Mutating a minibinder against a Bdellovibrionales PIN family toxin

The target was the PIN family toxin component of a toxin-antitoxin system from Bdellovibrionales.

Target sequence: MIRAVVDTNITVSALLFGGLPLKVVQAALSKKFIWVTSPFLIEEAERVMSSDKFGLTAHEMKTLTSPIFSIAEIVIPTQTINAIPRCPADNRVLECAVEGKCTYIVSGDRRDLLVLKKFQNVDIITARQFMDRI

Starting minibinder, 94 residues: EDEFEEEIEEAIEQAEELIEEEDDESYREVLMEIAKEIKTIAGRKGKKALPRIKYLLKLLKILQGSDDEKVKEWVKMVAKFLKRRLKKLEEEED

Backbone model:
């Protein structure tokens, strides 16, 4: 079964705004692939969604996130990766994907993640490319 | 208005059945939240209902990922009447 890490921006976009990012979340909830994540990525998504600009209470934020995080496979990375020194958060995505033995990283980050195209055995692709392959 | 309130009451009754059958605690919590929040829309006038409807539509979209066809059909029905109400209220804004 396909194993993938989804970057935080896609997760937040899915849960707050919908669209193609939401189709990635729905595919994981329908068990079409294994959503791999880490404590760092969970905390990052929750921190972003807790921003005052979105107007969610803590309860509402947790209600929106708990379905995907309850079925996600949580890994604890043991390697330190510094392939993207200007953006430490993107290194945490790489670490999670390597630890989780993922096939894909699903990202909208053209500057730092997508430009790599591949990291070790992990392909870095858009949500559109990912939905075409699953 | 009486039609919308009847749709709400029917949706809540059906949600209670789905909640009893749902094995996934996170989906059960989402169903319970929808049943609770949809009641707060009953009787609300004008634009005060908009944020609650938008929140409910987000929750309904999450449930579209369910493997349970009964849940999927319920989601379609509830989303349909909530979207009708949302559009009507947004037109009143002008």
């Amino acid at each position: 079964m396909i194993r993938a890490v989804v970057d935080t921006n896609i997760t937040v976009s899915a849960l707050l705004f919908g669209g193609l990012p939401l189709k990635v979340v729905q595919a994981a909830l329908s068990k079409k692939f294994i959503w791999v994540t880490s404590p760092f990525l969970i905390e990052e998504a929750e921190r972003v969604m807790s921003s005052d600009k979105f107007g969610l209470t803590a309860h509402e934020m947790k209600t929106l996130t708990s379905p995907i995080f309850s079925i996600a496979e949580i890994v604890i990375p043991t390697q330190t990766i510094n392939a993207i020194p200007r953006c430490p958060a993107d290194n945490r995505v790489l670490e999670c994907a390597v630890e989780g033995k993922c096939t894909y990283i699903v990202s909208g980050d053209r500057r730092d993640l997508l430009v790599l195209k591949k990291f070790q055995n992990v392909d870095i692709i858009t949500a559109r490319q990912f939905m075409d392959r699953i | 208005e009486d039609e919308f309130e009847e749709e709400i009451e029917e949706a809540i009754e059906q949600a209670e059945e789905l909640i009893e059958e749902e094995d996934d605690e996170s989906y059960r919590e989402v169903l319970m939240e929808i049943a609770k929040e949809i009641k707060t829309i009953a009787g609300r006038k004008g634009k005060k209902a908009l944020p609650r409807i938008k929140y409910l539509l987000k929750l309904l979209k999450i449930l579209q990922g369910s493997d349970d066809e009964k849940v999927k059909e319920w989601v379609k029905m509830v989303a349909k009447f909530l979207k009708r109400r949302l559009k009507k209220l947004e037109e009143e804004e002008d």

All structures and binding effects described here were computed, and it would take experiments to confirm them.

The first design made the mutation K58L in helix 3 of the starting binder, and predicted binding was weaker. K58 had rested against L16 and L64 of the target, whereas the leucine variant could not be placed on the target reliably. Leucine might seem a natural partner for other leucines, but lysine also has a long hydrocarbon stretch, and it may have suited this spot by covering them while leaving its charged tip in water. The starting binder remained the template, meaning the best design so far, on which the next mutation was made and against which it was judged.

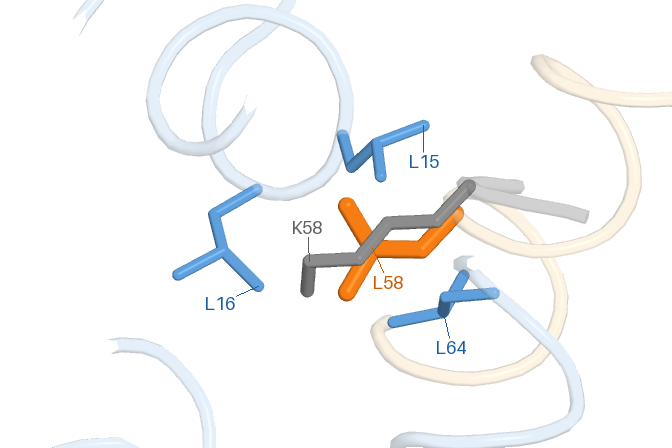
Binder mutation K58L beside target L15, L16 and L64, with the old side chain in gray, the new one in orange and the target's residues in blue. Only one of the repeated predictions is pictured each time, with dashes for its possible hydrogen bonds; only those that persist from model to model count as bonds in the text.

L59E, one position along helix 3, made predicted binding much weaker. The binder's L59 had been in contact with target L64, and with glutamate there the model found no dependable binding arrangement. The likely cost was putting a charge into a hydrophobic contact, where it would shed water without gaining a partner. Leucine stayed.

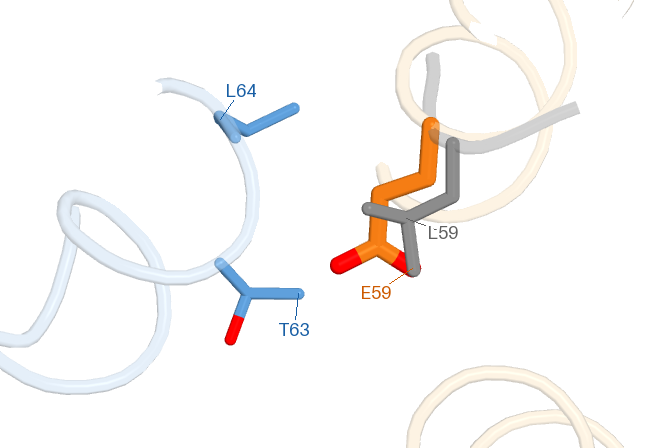
L59E, with the variant overlaid on the template's pose, near target T63 and L64.

With S26A in helix 2, predicted binding was essentially unchanged. The serine had leaned on target P67 and formed a hydrogen bond to target S70, while alanine only grazed those residues and neighboring S66. Since removing the hydroxyl made so little difference, that hydrogen bond was probably worth little, as is common where water can replace the partner. The template kept S26.

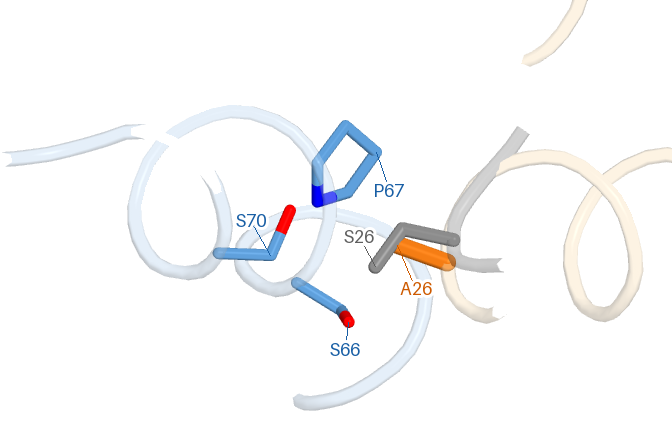
S26A shown with target S66, P67 and S70.

Predicted binding weakened with E33Y, also in helix 2. The glutamate had hydrogen bonded to target H59 and lain against target T63. The tyrosine variant's placement was too uncertain to assign new contacts, though a bulky, rigid ring may have been hard to fit beside that target helix. The mutation was dropped.

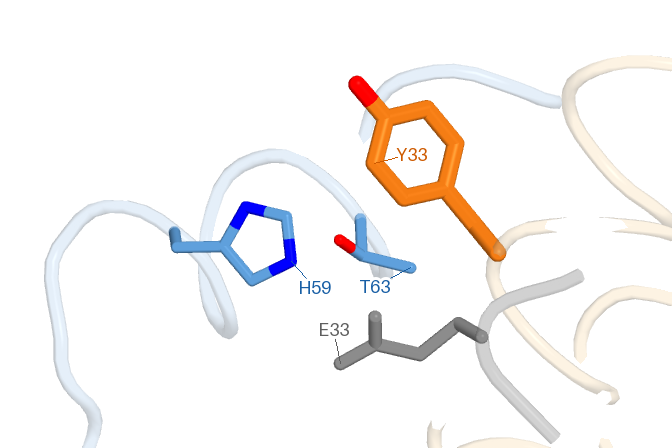
E33Y, with the variant superimposed on the template's pose, next to target H59 and T63.

The next design, Y55E in helix 3, gave weaker predicted binding. Y55 had stretched across target E60 and L64, and no trustworthy pose emerged once it was replaced. Glutamate removed a broad aromatic surface and would also have brought a negative charge close to E60. Either could have been responsible, and this design did not separate them. Tyrosine was retained.

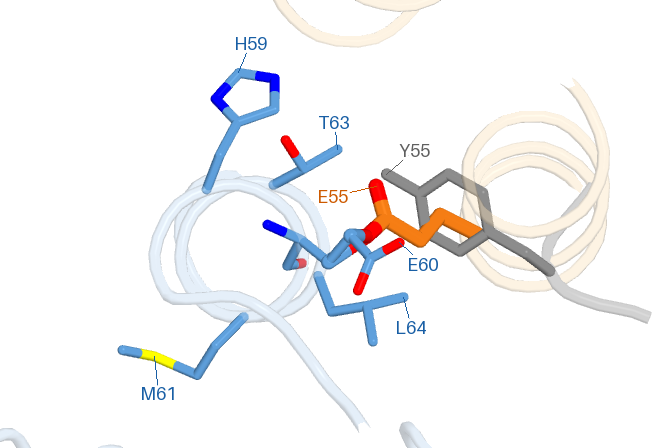
Y55E among target H59, E60, M61, T63 and L64.

L59T left predicted binding weaker than the template's, so it was not kept. Where leucine had met target L64, the threonine's contacts could not be established. Threonine is shorter, partly polar and less comfortable in a helix, so it plausibly made a poorer hydrophobic contact. The loss was milder than with glutamate, which fits a neutral group being easier to bury than a charge.

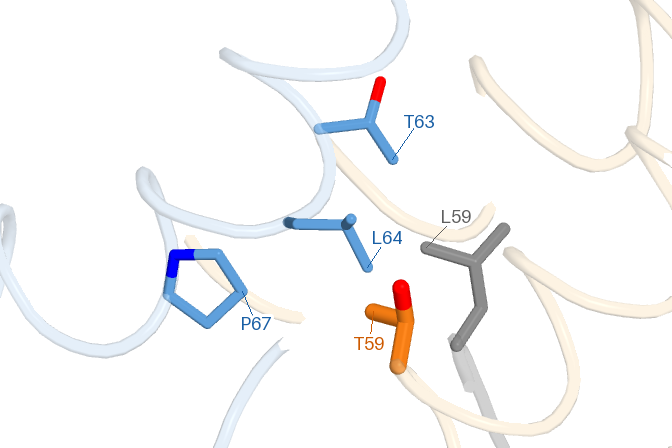
L59T alongside target T63, L64 and P67.

For G65Y, further along helix 3, the prediction was weaker binding. G65 had made a backbone hydrogen bond with target S30, and the variant had no well-defined position on the target. Glycine lets a neighboring chain come very close, so a tyrosine ring may have obstructed that approach. The template was unchanged.

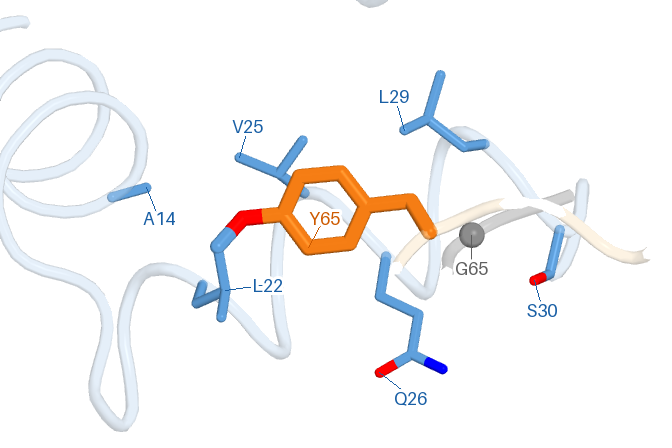
G65Y with target A14, L22, V25, Q26, L29 and S30.

G65Q put a slimmer, more flexible side chain at the same position, and predicted binding was again weaker. The pose was too doubtful to tell whether the backbone bond to target S30 survived. Glutamine normally favors helices more than glycine does, so the two substitutions together suggested a shortage of room at the interface. G65 stayed.

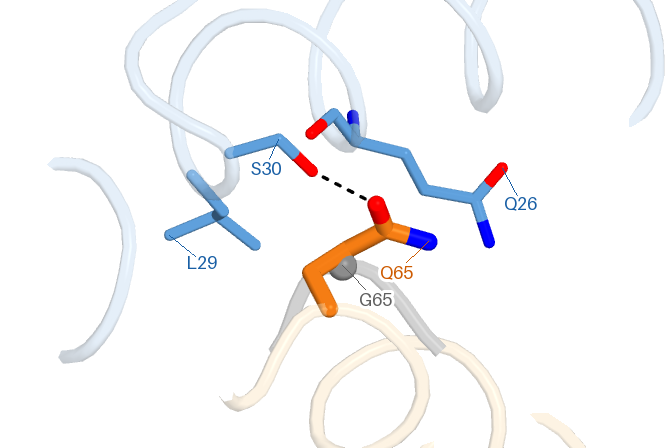
G65Q facing target Q26, L29 and S30.

Y27W, in helix 2, made predicted binding stronger. Tyrosine had contacted target L29, and tryptophan kept that contact while reaching target Q26 and hydrogen bonding to target S30. The larger indole ring offers both a wide nonpolar face and an NH donor, which apparently suited this patch of mixed polar and hydrophobic residues.

The binder also shifted on the target. Its Y55 and L59 both came against target T63, with Y55 adding a hydrogen bond there. Meanwhile binder S26 lost its contacts with target P67 and S70, and binder E33 lost its hydrogen bond to target H59. Some of the gain may therefore have come from the new seating. The Y27W design became the template.

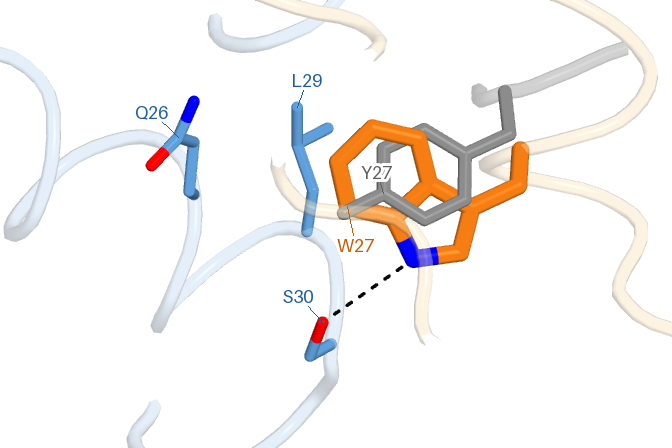
Y27W, with the old binder overlaid on the new pose, beside target Q26, L29 and S30.

On this template, L59Q produced much weaker predicted binding and was discarded. L59 now sat against both T63 and L64 of the target, while the glutamine variant could not be positioned with confidence. Glutamine is uncharged and good at forming helices, so polarity alone seemed enough to upset this contact.

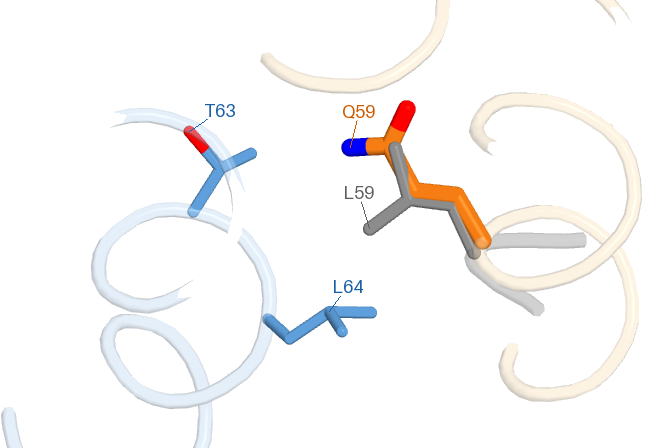
L59Q next to target T63 and L64.

Predicted binding was far weaker after E37R, a charge reversal in helix 2. In the template, E37 formed a hydrogen bond with target H59 and touched target T63. No reliable contacts could be read for arginine. A carboxylate can accept a hydrogen bond from histidine, whereas arginine is a longer, positively charged donor and probably could not fill the same role. E37 was kept.

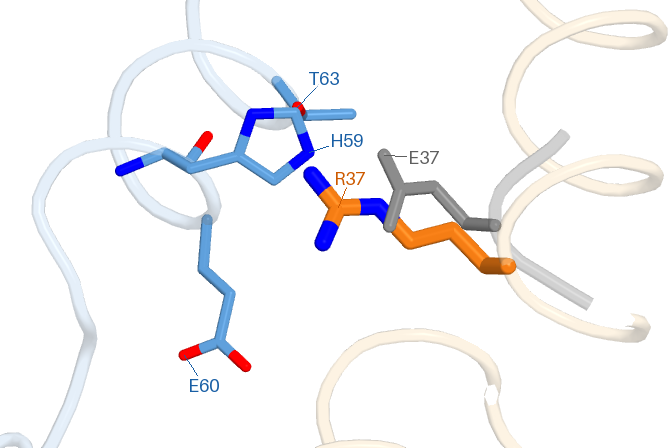
E37R, with the variant laid over the template's pose, near target H59, E60 and T63.

L59I left predicted binding about where it was. Isoleucine held on to target T63 but not L64, and the binder moved again. Its W27 gained contact with target P67 while losing Q26 and the hydrogen bond to S30, its E33 settled against target H59 and hydrogen bonded to it, and its Y55 lost the hydrogen bond to target T63. These exchanges appeared to balance. Set beside glutamate, threonine and glutamine, isoleucine suggested that position 59 mainly needed a nonpolar side chain of about leucine's size. With no gain, the template kept L59.

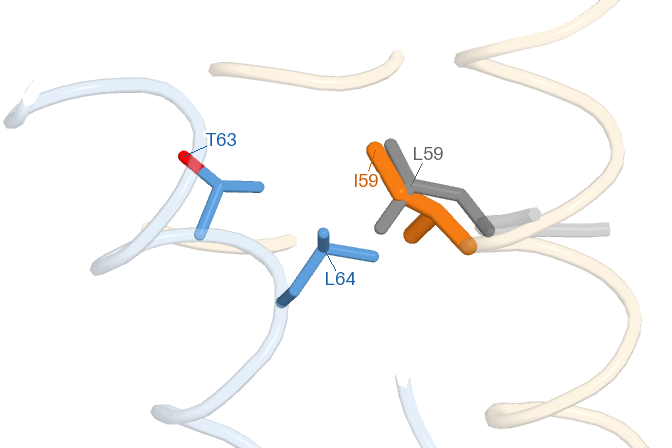
L59I shown against target T63 and L64.

I62V shortened a helix 3 side chain by one carbon, and predicted binding became weaker. In the template, I62 was linked to target Q26 by a backbone hydrogen bond, which valine could in principle also make, and the variant's own pose was uncertain. The contacts therefore did not explain the loss. I62 had touched target L64 and P67 in the starting complex, so its bulk may still have helped fill the interface. Isoleucine stayed.

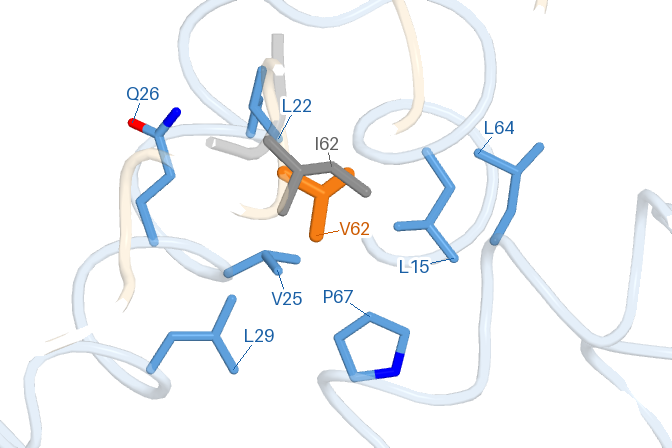
I62V surrounded by target L15, L22, V25, Q26, L29, L64 and P67.

With E33N in helix 2, predicted binding was much stronger. The template's E33 only brushed target T63, and asparagine made no lasting contact with the target. Elsewhere, binder V30 came against target L29, and binder Y55 lost its hydrogen bond to T63. Such modest changes did not account for so large a gain. One possibility is that a shorter, neutral residue avoided crowding or an unpaired charge at the edge of the interface. That would fit the result with bulky tyrosine, although E33Y was made on the earlier template. The design carrying Y27W/E33N became the template.

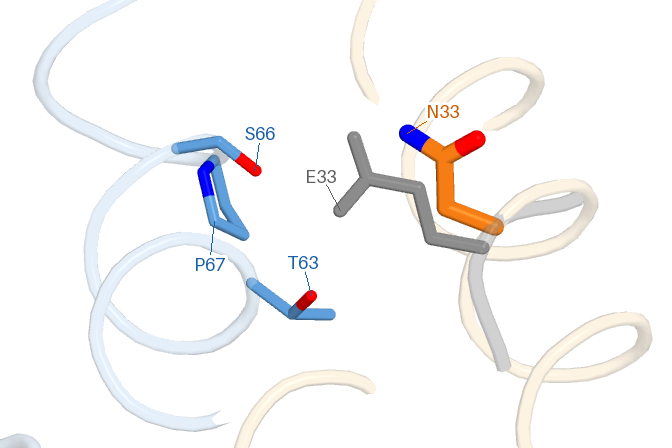
E33N near target T63, S66 and P67.

F81M, in helix 4, gave much weaker predicted binding. Neither residue made steady contact with the target, and the interface change was that binder E37 no longer nestled against target H59. The effect was presumably indirect: phenylalanine may have braced the binder's helices in a way that flexible methionine could not. The mutation was not carried forward.

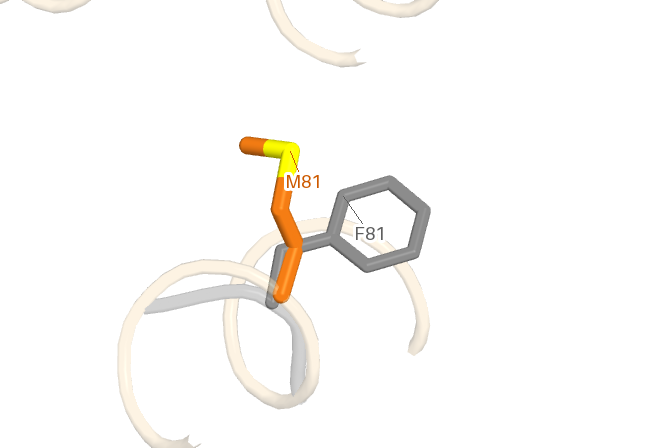
F81M in the binder, with no target residue near enough to be drawn.

I41L, in helix 2, weakened predicted binding and was set aside. This position had no consistent target contact before or after the swap. Binder Y55 regained its hydrogen bond to target T63, but binder E37 again lost its close fit with target H59. Leucine differs from isoleucine only in its branching, so a subtle change in the binder's own packing may have displaced E37, one helical turn away.

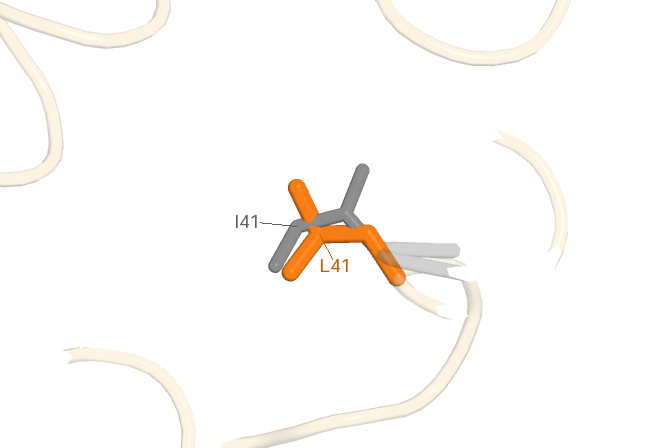
I41L in the binder, with no target residue close enough to show.

The best design overall was Y27W/E33N, with much stronger predicted binding than the starting binder and a confidently modelled interface.

Final sequence: EDEFEEEIEEAIEQAEELIEEEDDESWREVLMNIAKEIKTIAGRKGKKALPRIKYLLKLLKILQGSDDEKVKEWVKMVAKFLKRRLKKLEEEED

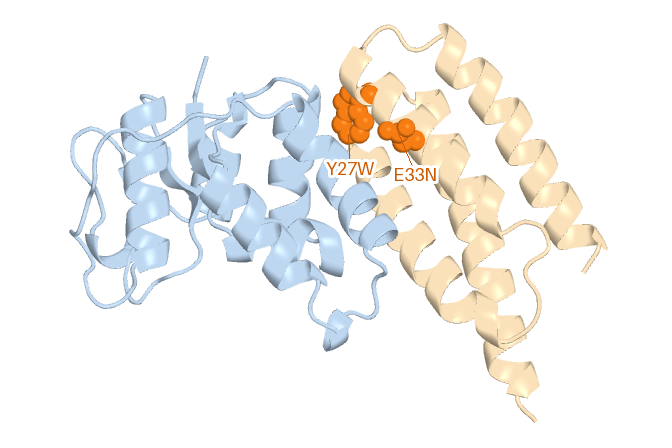
The whole final complex, with the target in pale blue, the binder in pale orange and the side chains changed by Y27W/E33N as orange spheres.

For this target, the predictions favored a binder that used helices 2 and 3 to cover the target's leucines and pair with the polar residues around them. On helix 2, that meant tryptophan at 27 against target Q26, L29 and S30, the small hydrophobic V30 against L29, and glutamate at 37 against H59 and T63. Position 33 did best as a short, neutral asparagine with no steady contact. In the final model, binder D24 in the preceding loop formed a salt bridge with target K31 and binder S26 hydrogen bonded to it, though neither interaction was tested by mutation.

On helix 3, the predictions favored aromatic Y55 across target E60, T63 and L64, the long K58 side chain over target L16 and L64, leucine or isoleucine at 59, isoleucine over valine at 62, and glycine at 65. Binder R52 added an untested salt bridge to target E60, and binder K61 and I62 made backbone hydrogen bonds with target Q26. The predictions argued against polar or charged residues at 59, glutamate at 55, leucine at 58, arginine at 37, tyrosine at 33 and large side chains at 65. They also favored leaving the binder's I41 and F81 alone, since both mattered to predicted binding without steadily touching the target.